# Nanobody substitutions against an anti-sigma factor antagonist

The most distinctive residue at this site is a phenylalanine, set in a glycine-rich helix of the anti-sigma factor antagonist from Eubacteriales Family XIII. Incertae Sedis. The binder is a nanobody, numbered sequentially along its chain. All structures and outcomes here are computed, and none has been checked by experiment.

Target (possibly one domain of the protein): MSLKIQSKFNEELEKWDFVAAGEVDISTAPQLRELLNGAYQEKKADILIHMDDLTYIDSTGLGVIIGAFGRMQENKNKITLINPKENIKKLLSITSLDRILCSEI

Starting nanobody: QVQLQESGGGLVQPGGSLRLSCAASGDGSSDYLMGWYRQAPGHQRELVAVKAEDGIAIYTESVKGRFTISRDNARKMVYLQMNSLKPEDTAVYYCNALPGPGKGSPGLGPAYWGQGTQVTVSS

Co-folded model of the target and the binder:
């Protein structure tokens, strides 16, 4: 069991809540891509990705998130990563992506 | 393991242009998330541009509209076209590759960095 994703539109915040658990790698990244794109096509809104139970993400997974973020900027929407584990925080820090994806922008 | 080599830096007047190149070699180098970073004296290394899937690129605000990142996977090259250069663009520019799938310990592999190429914008 490599990746589980749950998604729900949060009517109070008017944002998508995604909960990702497990691992994002080359074999599971397409699932994440399809769900992010599908949610945004359904409703143009900010996306929150809760990562409390995500244990691994690599450059393939980051590329999916960055691609979705770039497509969303057209409507001034953003993706925010919530509670990444320490290993993922380090990856985001090394790439400086935490300044884009872990703050309210 | 990926090896990165930057080139194309130099001295240029304000308003000038330079094209930086990064040659990538090694196993699976076309699958890596590639980007350009820079470090000015006395500052931390900062992101300049990163190339996402589907041709989408993200830039730091200070270079938007002036810099363009591009990638040639067939030649294993990443480029940074820098136009309308300003003195504040003076820095050592680094190419970076984040590790691809299938390496070592879960969650973390080493990021790969080139040696850097100096860009100096001065009259």
């Amino acid at each position: 069991m490599s990746l589980k994703i749950q998604s729900k539109f949060n009517e109070e915040l008017e944002k998508w809540d995604f909960v990702a658990a497990g691992e994002v790698d080359i074999s599971t990244a397409p699932q994440l891509r399809e769900l992010l794109n599908g949610a945004y096509q359904e409703k143009k809104a900010d996306i929150l990705i809760h990562m409390d139970d995500l244990t691994y993400i690599d450059s393939t997974g980051l590329g999916v998130i960055i691609g979705a973020f770039g497509r969303m900027q057209e409507n001034k929407n953003k993706i925010t990563l919530i509670n990444p584990k320490e290993n993922i925080k380090k990856l985001l820090s090394i790439t400086s992506l935490d300044r884009i994806l872990c703050s309210e922008i | 393991q990926v090896q990165l080599q930057e080139s194309g830096g130099g001295l240029v007047q304000p308003g000038g242009s330079l094209r930086l190149s990064c040659a990538a070699s090694g196993d699976g180098s076309s699958d890596y998330l590639m980007g350009w970073y820079r470090q000015a004296p006395g500052h931390q290394r900062e992101l300049v541009a990163v190339k996402a899937e589907d041709g989408i690129a993200i830039y730091t605000e200070s270079v938007k509209g002036r810099f363009t990142i591009s990638r040639d996977n067939a030649r294993k090259m990443v480029y940074l076209q820098m136009n309308s250069l300003k003195p504040e663009d003076t820095a050592v520019y680094y190419c970076n590759a984040l590790p691809g799938p299938g390496k070592g310990s879960p969650g973390l592999g080493p990021a790969y960095w080139g040696q850097g190429t100096q860009v100096t914008v001065s009259s």

Each step is compared with the parent, meaning the best design up to that point.

## CDR2 and CDR3 around the central helix

The first step combines D31L, I58E and G107K, and it ranks far worse. The variant has no reliably modelled binding mode. Binder Asp31 and Gly107 only graze the target in the parent, while Ile58 lies against target Ile66 and Phe69. A charge on that greasy patch is a plausible cause, though the substitutions are not separated.

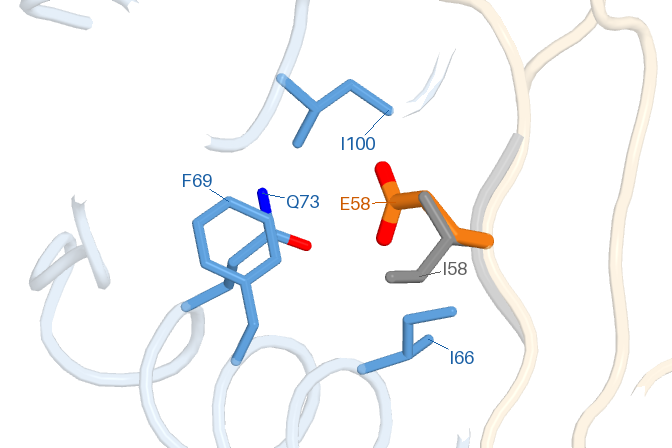
I58E near target Ile66, Phe69, Gln73 and Ile100, overlaid on the parent's pose, with the old side chain gray, the new one orange and target residues blue. In every panel, a dashed line is a polar contact in that particular model; the text follows the consensus of the predictions, so the two can differ.

A52Q, D54W and I56S together are predicted to be strongly deleterious, again without a dependable pose. They replace a small residue against target Ile66, a salt-bridge partner of target Arg71, and a hydrophobic cover over target Gly67 and Gly70. Any of these changes could matter.

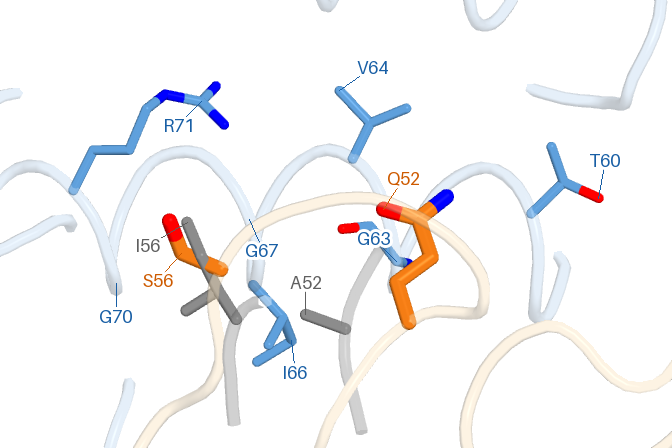
I56S and A52Q beside target Gly63, Ile66, Gly67, Gly70 and Arg71.

With A52Y, P106L and L108F, predicted affinity is much lower and the placement is uncertain. Tyrosine may not fit where binder Ala52 meets target Ile66, but the CDR3 changes near target Tyr56 and Asn87 could also contribute.

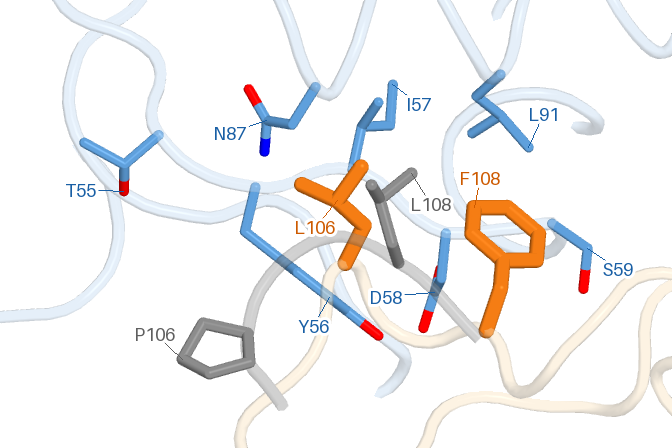
L108F and P106L, overlaid on the parent's pose, near target Tyr56, Asp58, Asn87 and Leu91.

I56Y, P106R and G109S together rank better, and this variant becomes the parent. Binder Tyr56 covers target Gly67, Gly70 and Arg71 as isoleucine did, and a flat ring may suit a helix face left open by glycines. Where proline made only glancing contact, binder Arg106 forms salt bridges with target Glu23 and Asp25 and rests against target Tyr56. Ser109 makes no lasting contact, but no single substitution can be credited.

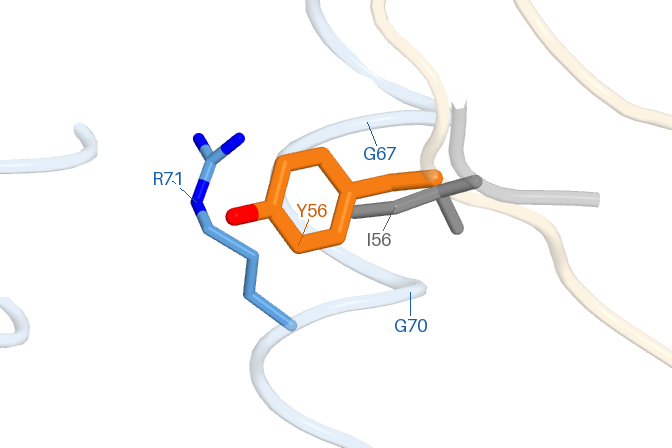
I56Y over target Gly67, Gly70 and Arg71.

I58L alone gives much higher predicted affinity and is carried forward. Leucine keeps isoleucine's contacts with target Ile66, Phe69 and Ile100 and adds Gly70 and Gln73. The backbone of binder Tyr59 also gains a hydrogen bond to Gln73. The two side chains are isomers, so moving the branch outward probably improves the fit.

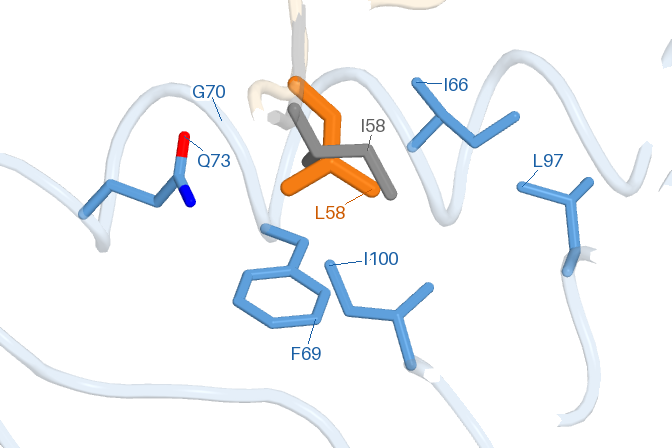
I58L among target Ile66, Phe69, Gly70, Gln73, Leu97 and Ile100.

A52S is expected to hurt considerably. Both residues sit against target Gly63, so the contacts do not explain the loss. This spot may tolerate neither added polarity nor added bulk, which would also fit the earlier glutamine and tyrosine variants.

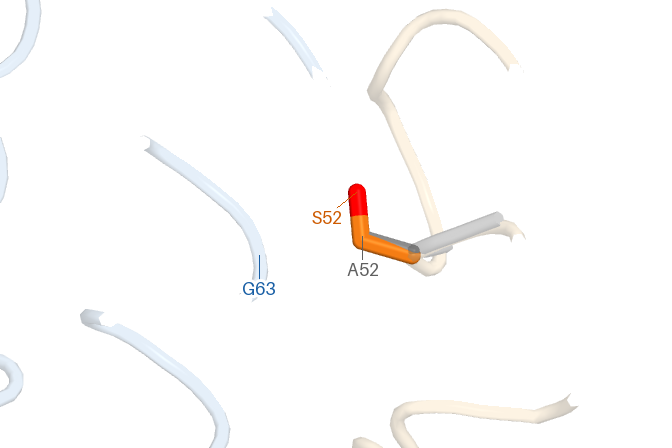
A52S next to target Gly63.

## CDR1 and the flank of CDR3

L33I is predicted to be neutral, so the parent stays. Isoleucine retains the hydrophobic contacts with target Leu62 and Ile66 and adds Ser59. Meanwhile, binder Leu58 loses target Ile66 and binder Leu98 loses target Leu91, perhaps an even trade.

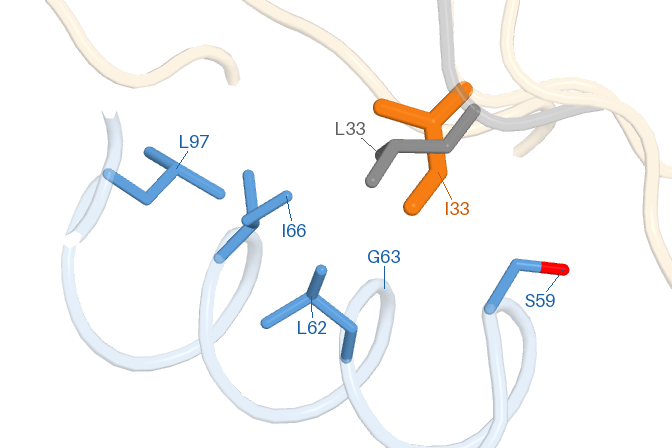
L33I near target Ser59, Leu62, Gly63, Ile66 and Leu97.

S30R leaves predicted affinity about the same and is not kept. Neither side chain at this CDR1 position engages the target consistently, so the new charge has no evident partner.

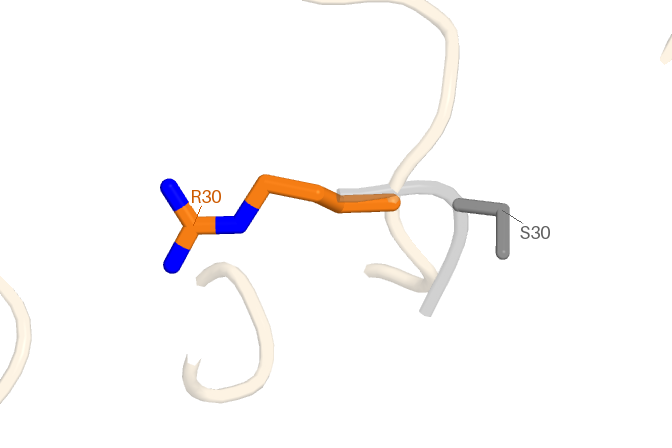
S30R, with no target residue close enough to be drawn.

A111L ranks level with the parent, which is retained. The longer CDR3 side chain turns a faint touch on target Ile94 into real packing, but binder Leu98 loses target Leu91, possibly cancelling the gain.

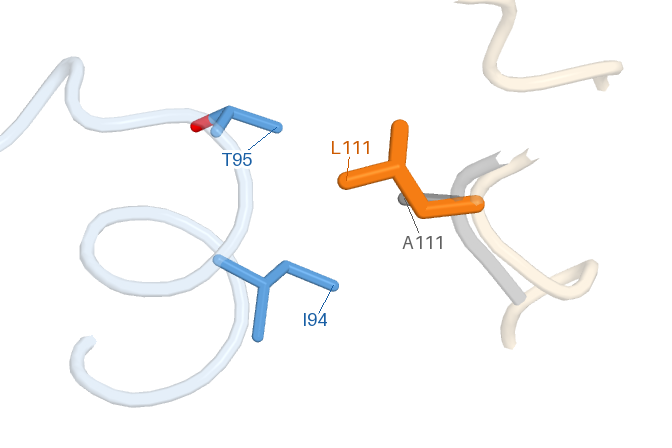
A111L beside target Ile94 and Thr95.

G107A is expected to make little difference and is also left behind. Glycine's marginal contact with target Tyr56 disappears, while neighbouring binder Leu108 picks up target Tyr56 and Asp58. The loop seems to rearrange without net benefit.

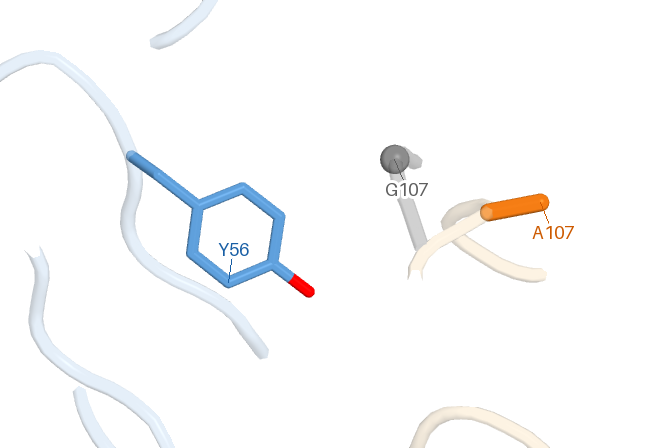
G107A near target Tyr56.

L33T is predicted to destabilize the complex substantially. Leucine fits against target Leu62 and Ile66, whereas threonine only brushes Ser59, Gly63 and Ile66. Binder Pro99 gains contacts, but Tyr37, Lys64 and Leu98 each lose some. Since isoleucine is tolerated, the position probably needs hydrophobic bulk more than one exact shape.

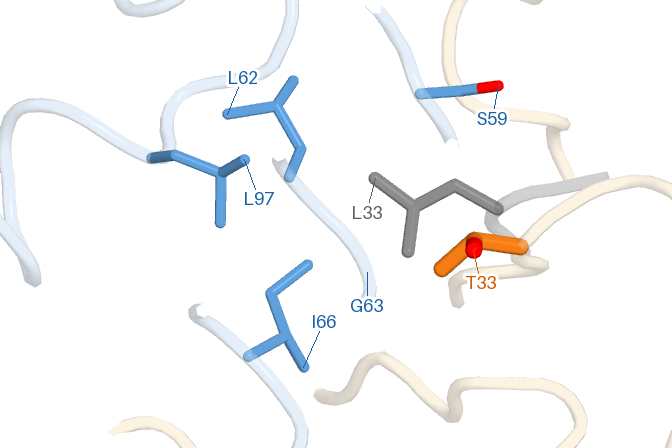
L33T near target Ser59, Leu62, Gly63, Ile66 and Leu97.

## The CDR2 strand near target Gln73

Combining Y56F, A57H and L58V ranks far worse. Binder Phe56 no longer covers target Gly70, and His57 stays as peripheral as alanine. Val58 reaches only Phe69 of the patch that leucine filled, and binder Leu33 and Val50 lose target Ile66. Thinner packing is a likely explanation, though the blame cannot be divided.

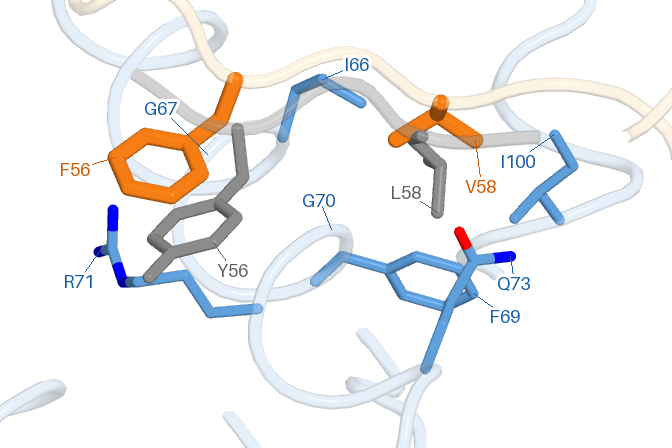
L58V and Y56F along target Ile66, Gly67, Phe69, Gly70, Arg71 and Gln73.

For A57Y, predicted affinity falls sharply. Alanine skims target Gly70 and Gln73, tyrosine skims only Gln73, and binder Tyr56 loses Gly70. The ring may shift CDR2, and new contacts elsewhere, including a salt bridge from binder Glu53 to target Arg33, apparently do not compensate.

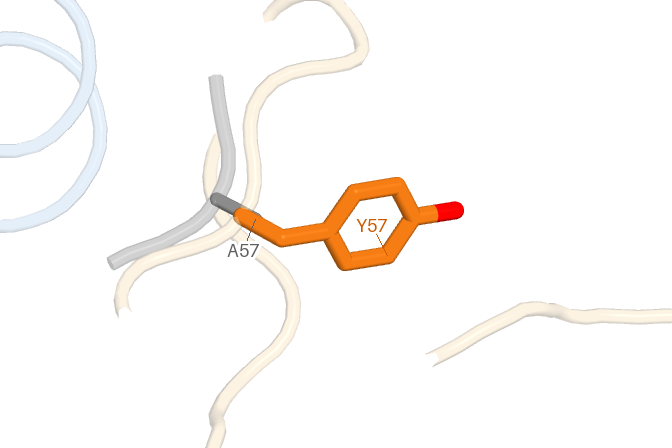
A57Y, with no target residue near enough to be shown.

Y59S is predicted to be strongly deleterious. The backbone hydrogen bond to target Gln73 survives, so the contacts offer no explanation. The tyrosine ring may support the nanobody's own structure here.

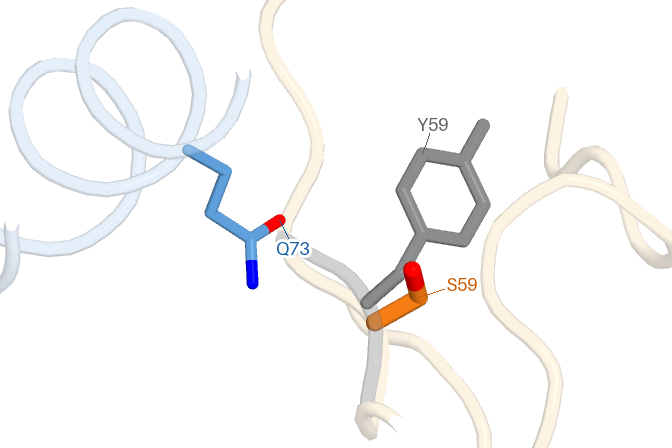
Y59S beside target Gln73.

## The helical face and its neighbouring loops

L33T, L98M and L108W together rank much worse. Binder Thr33 trades hydrophobic packing for a hydrogen bond to the backbone of target Ser59. Met98 moves from target Ser59 and Leu91 to Ile66, Thr95 and Leu97. Trp108 keeps target Leu91, gives up Lys90 and spreads over Tyr56, Asp58 and Asn87, bonding to the Ile57 backbone. Hydrogen bonds from binder Pro99 and Gly100 to target Ser59 are rearranged or lost. L33T is already costly alone, so the other substitutions cannot be judged.

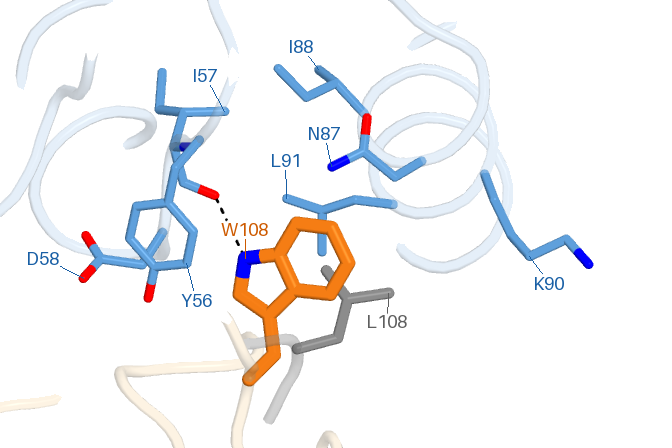
L108W among target Tyr56, Ile57, Asp58, Asn87, Lys90 and Leu91.

L58N is predicted to weaken binding greatly. Asparagine still meets target Ile66 and Phe69, and it hydrogen-bonds to the Ile66 backbone and to Gln73. However, it loses Gly70 and Ile100, and binder Tyr59 loses its bond to Gln73. Polar bonds seem a poor exchange for leucine's hydrophobic fit.

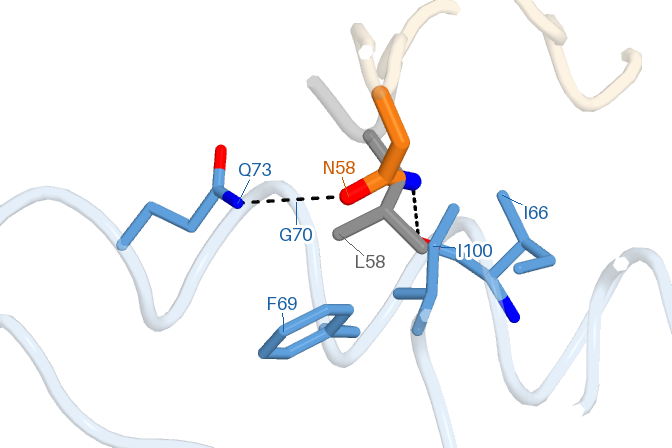
L58N facing target Ile66, Phe69, Gly70, Gln73 and Ile100.

Y56Q, P101W and R106S give far lower predicted affinity. Binder Gln56 leaves target Gly70 uncovered. Ser106 gives up arginine's contacts with target Met1, Tyr56 and Glu23, although binder Lys103 takes over the Glu23 salt bridge. Trp101 extends proline's contact with target Asp58 to Tyr56, Ile57 and Leu91, yet this apparently cannot rescue the combination.

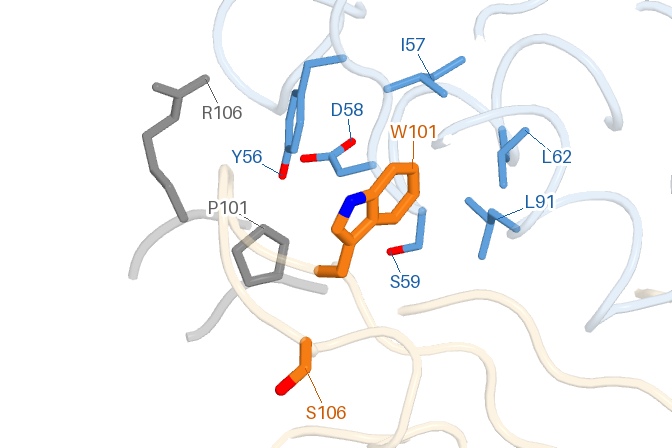
P101W and R106S near target Tyr56, Ile57, Asp58 and Leu91, with the parent overlaid on the new pose.

## What this target wants from a binder

The best design overall carries I56Y, I58L, P106R and G109S. It ranks far better than the start, and its interface is modelled with confidence.

Final nanobody: QVQLQESGGGLVQPGGSLRLSCAASGDGSSDYLMGWYRQAPGHQRELVAVKAEDGYALYTESVKGRFTISRDNARKMVYLQMNSLKPEDTAVYYCNALPGPGKGSRGLSPAYWGQGTQVTVSS

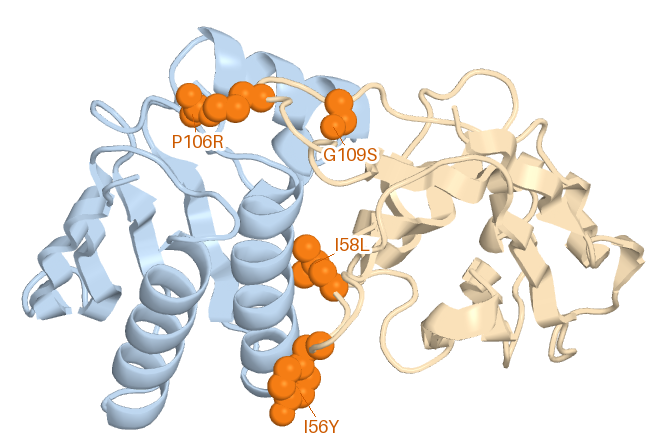
The final complex, with the target pale blue, the binder pale orange and side chains that differ from the start as orange spheres.

The predictions favor close hydrophobic cover of the target helix from Leu62 to Gln73. The clearest preference is for leucine at binder position 58, against target Ile66, Phe69 and Ile100. Binder position 33 suits leucine or isoleucine, and alanine at 52 and 57 and tyrosine at 59 are best kept.

Binder Tyr56 over the target's glycines and Arg106 near target Glu23 are favored as part of a set, with their separate contributions unresolved. The modelled interface also rests on CDR3 backbone bonds to target Ser59, binder Leu98 and Leu108 against target Leu91, and framework hydrogen bonds to target Thr95 and Arg99.

The predictions argue against polar residues at binder positions 33, 52 and 58, and against a bulky ring at 57. Extra charge or bulk at the edges, as at binder positions 30, 107 and 111, brings no expected gain.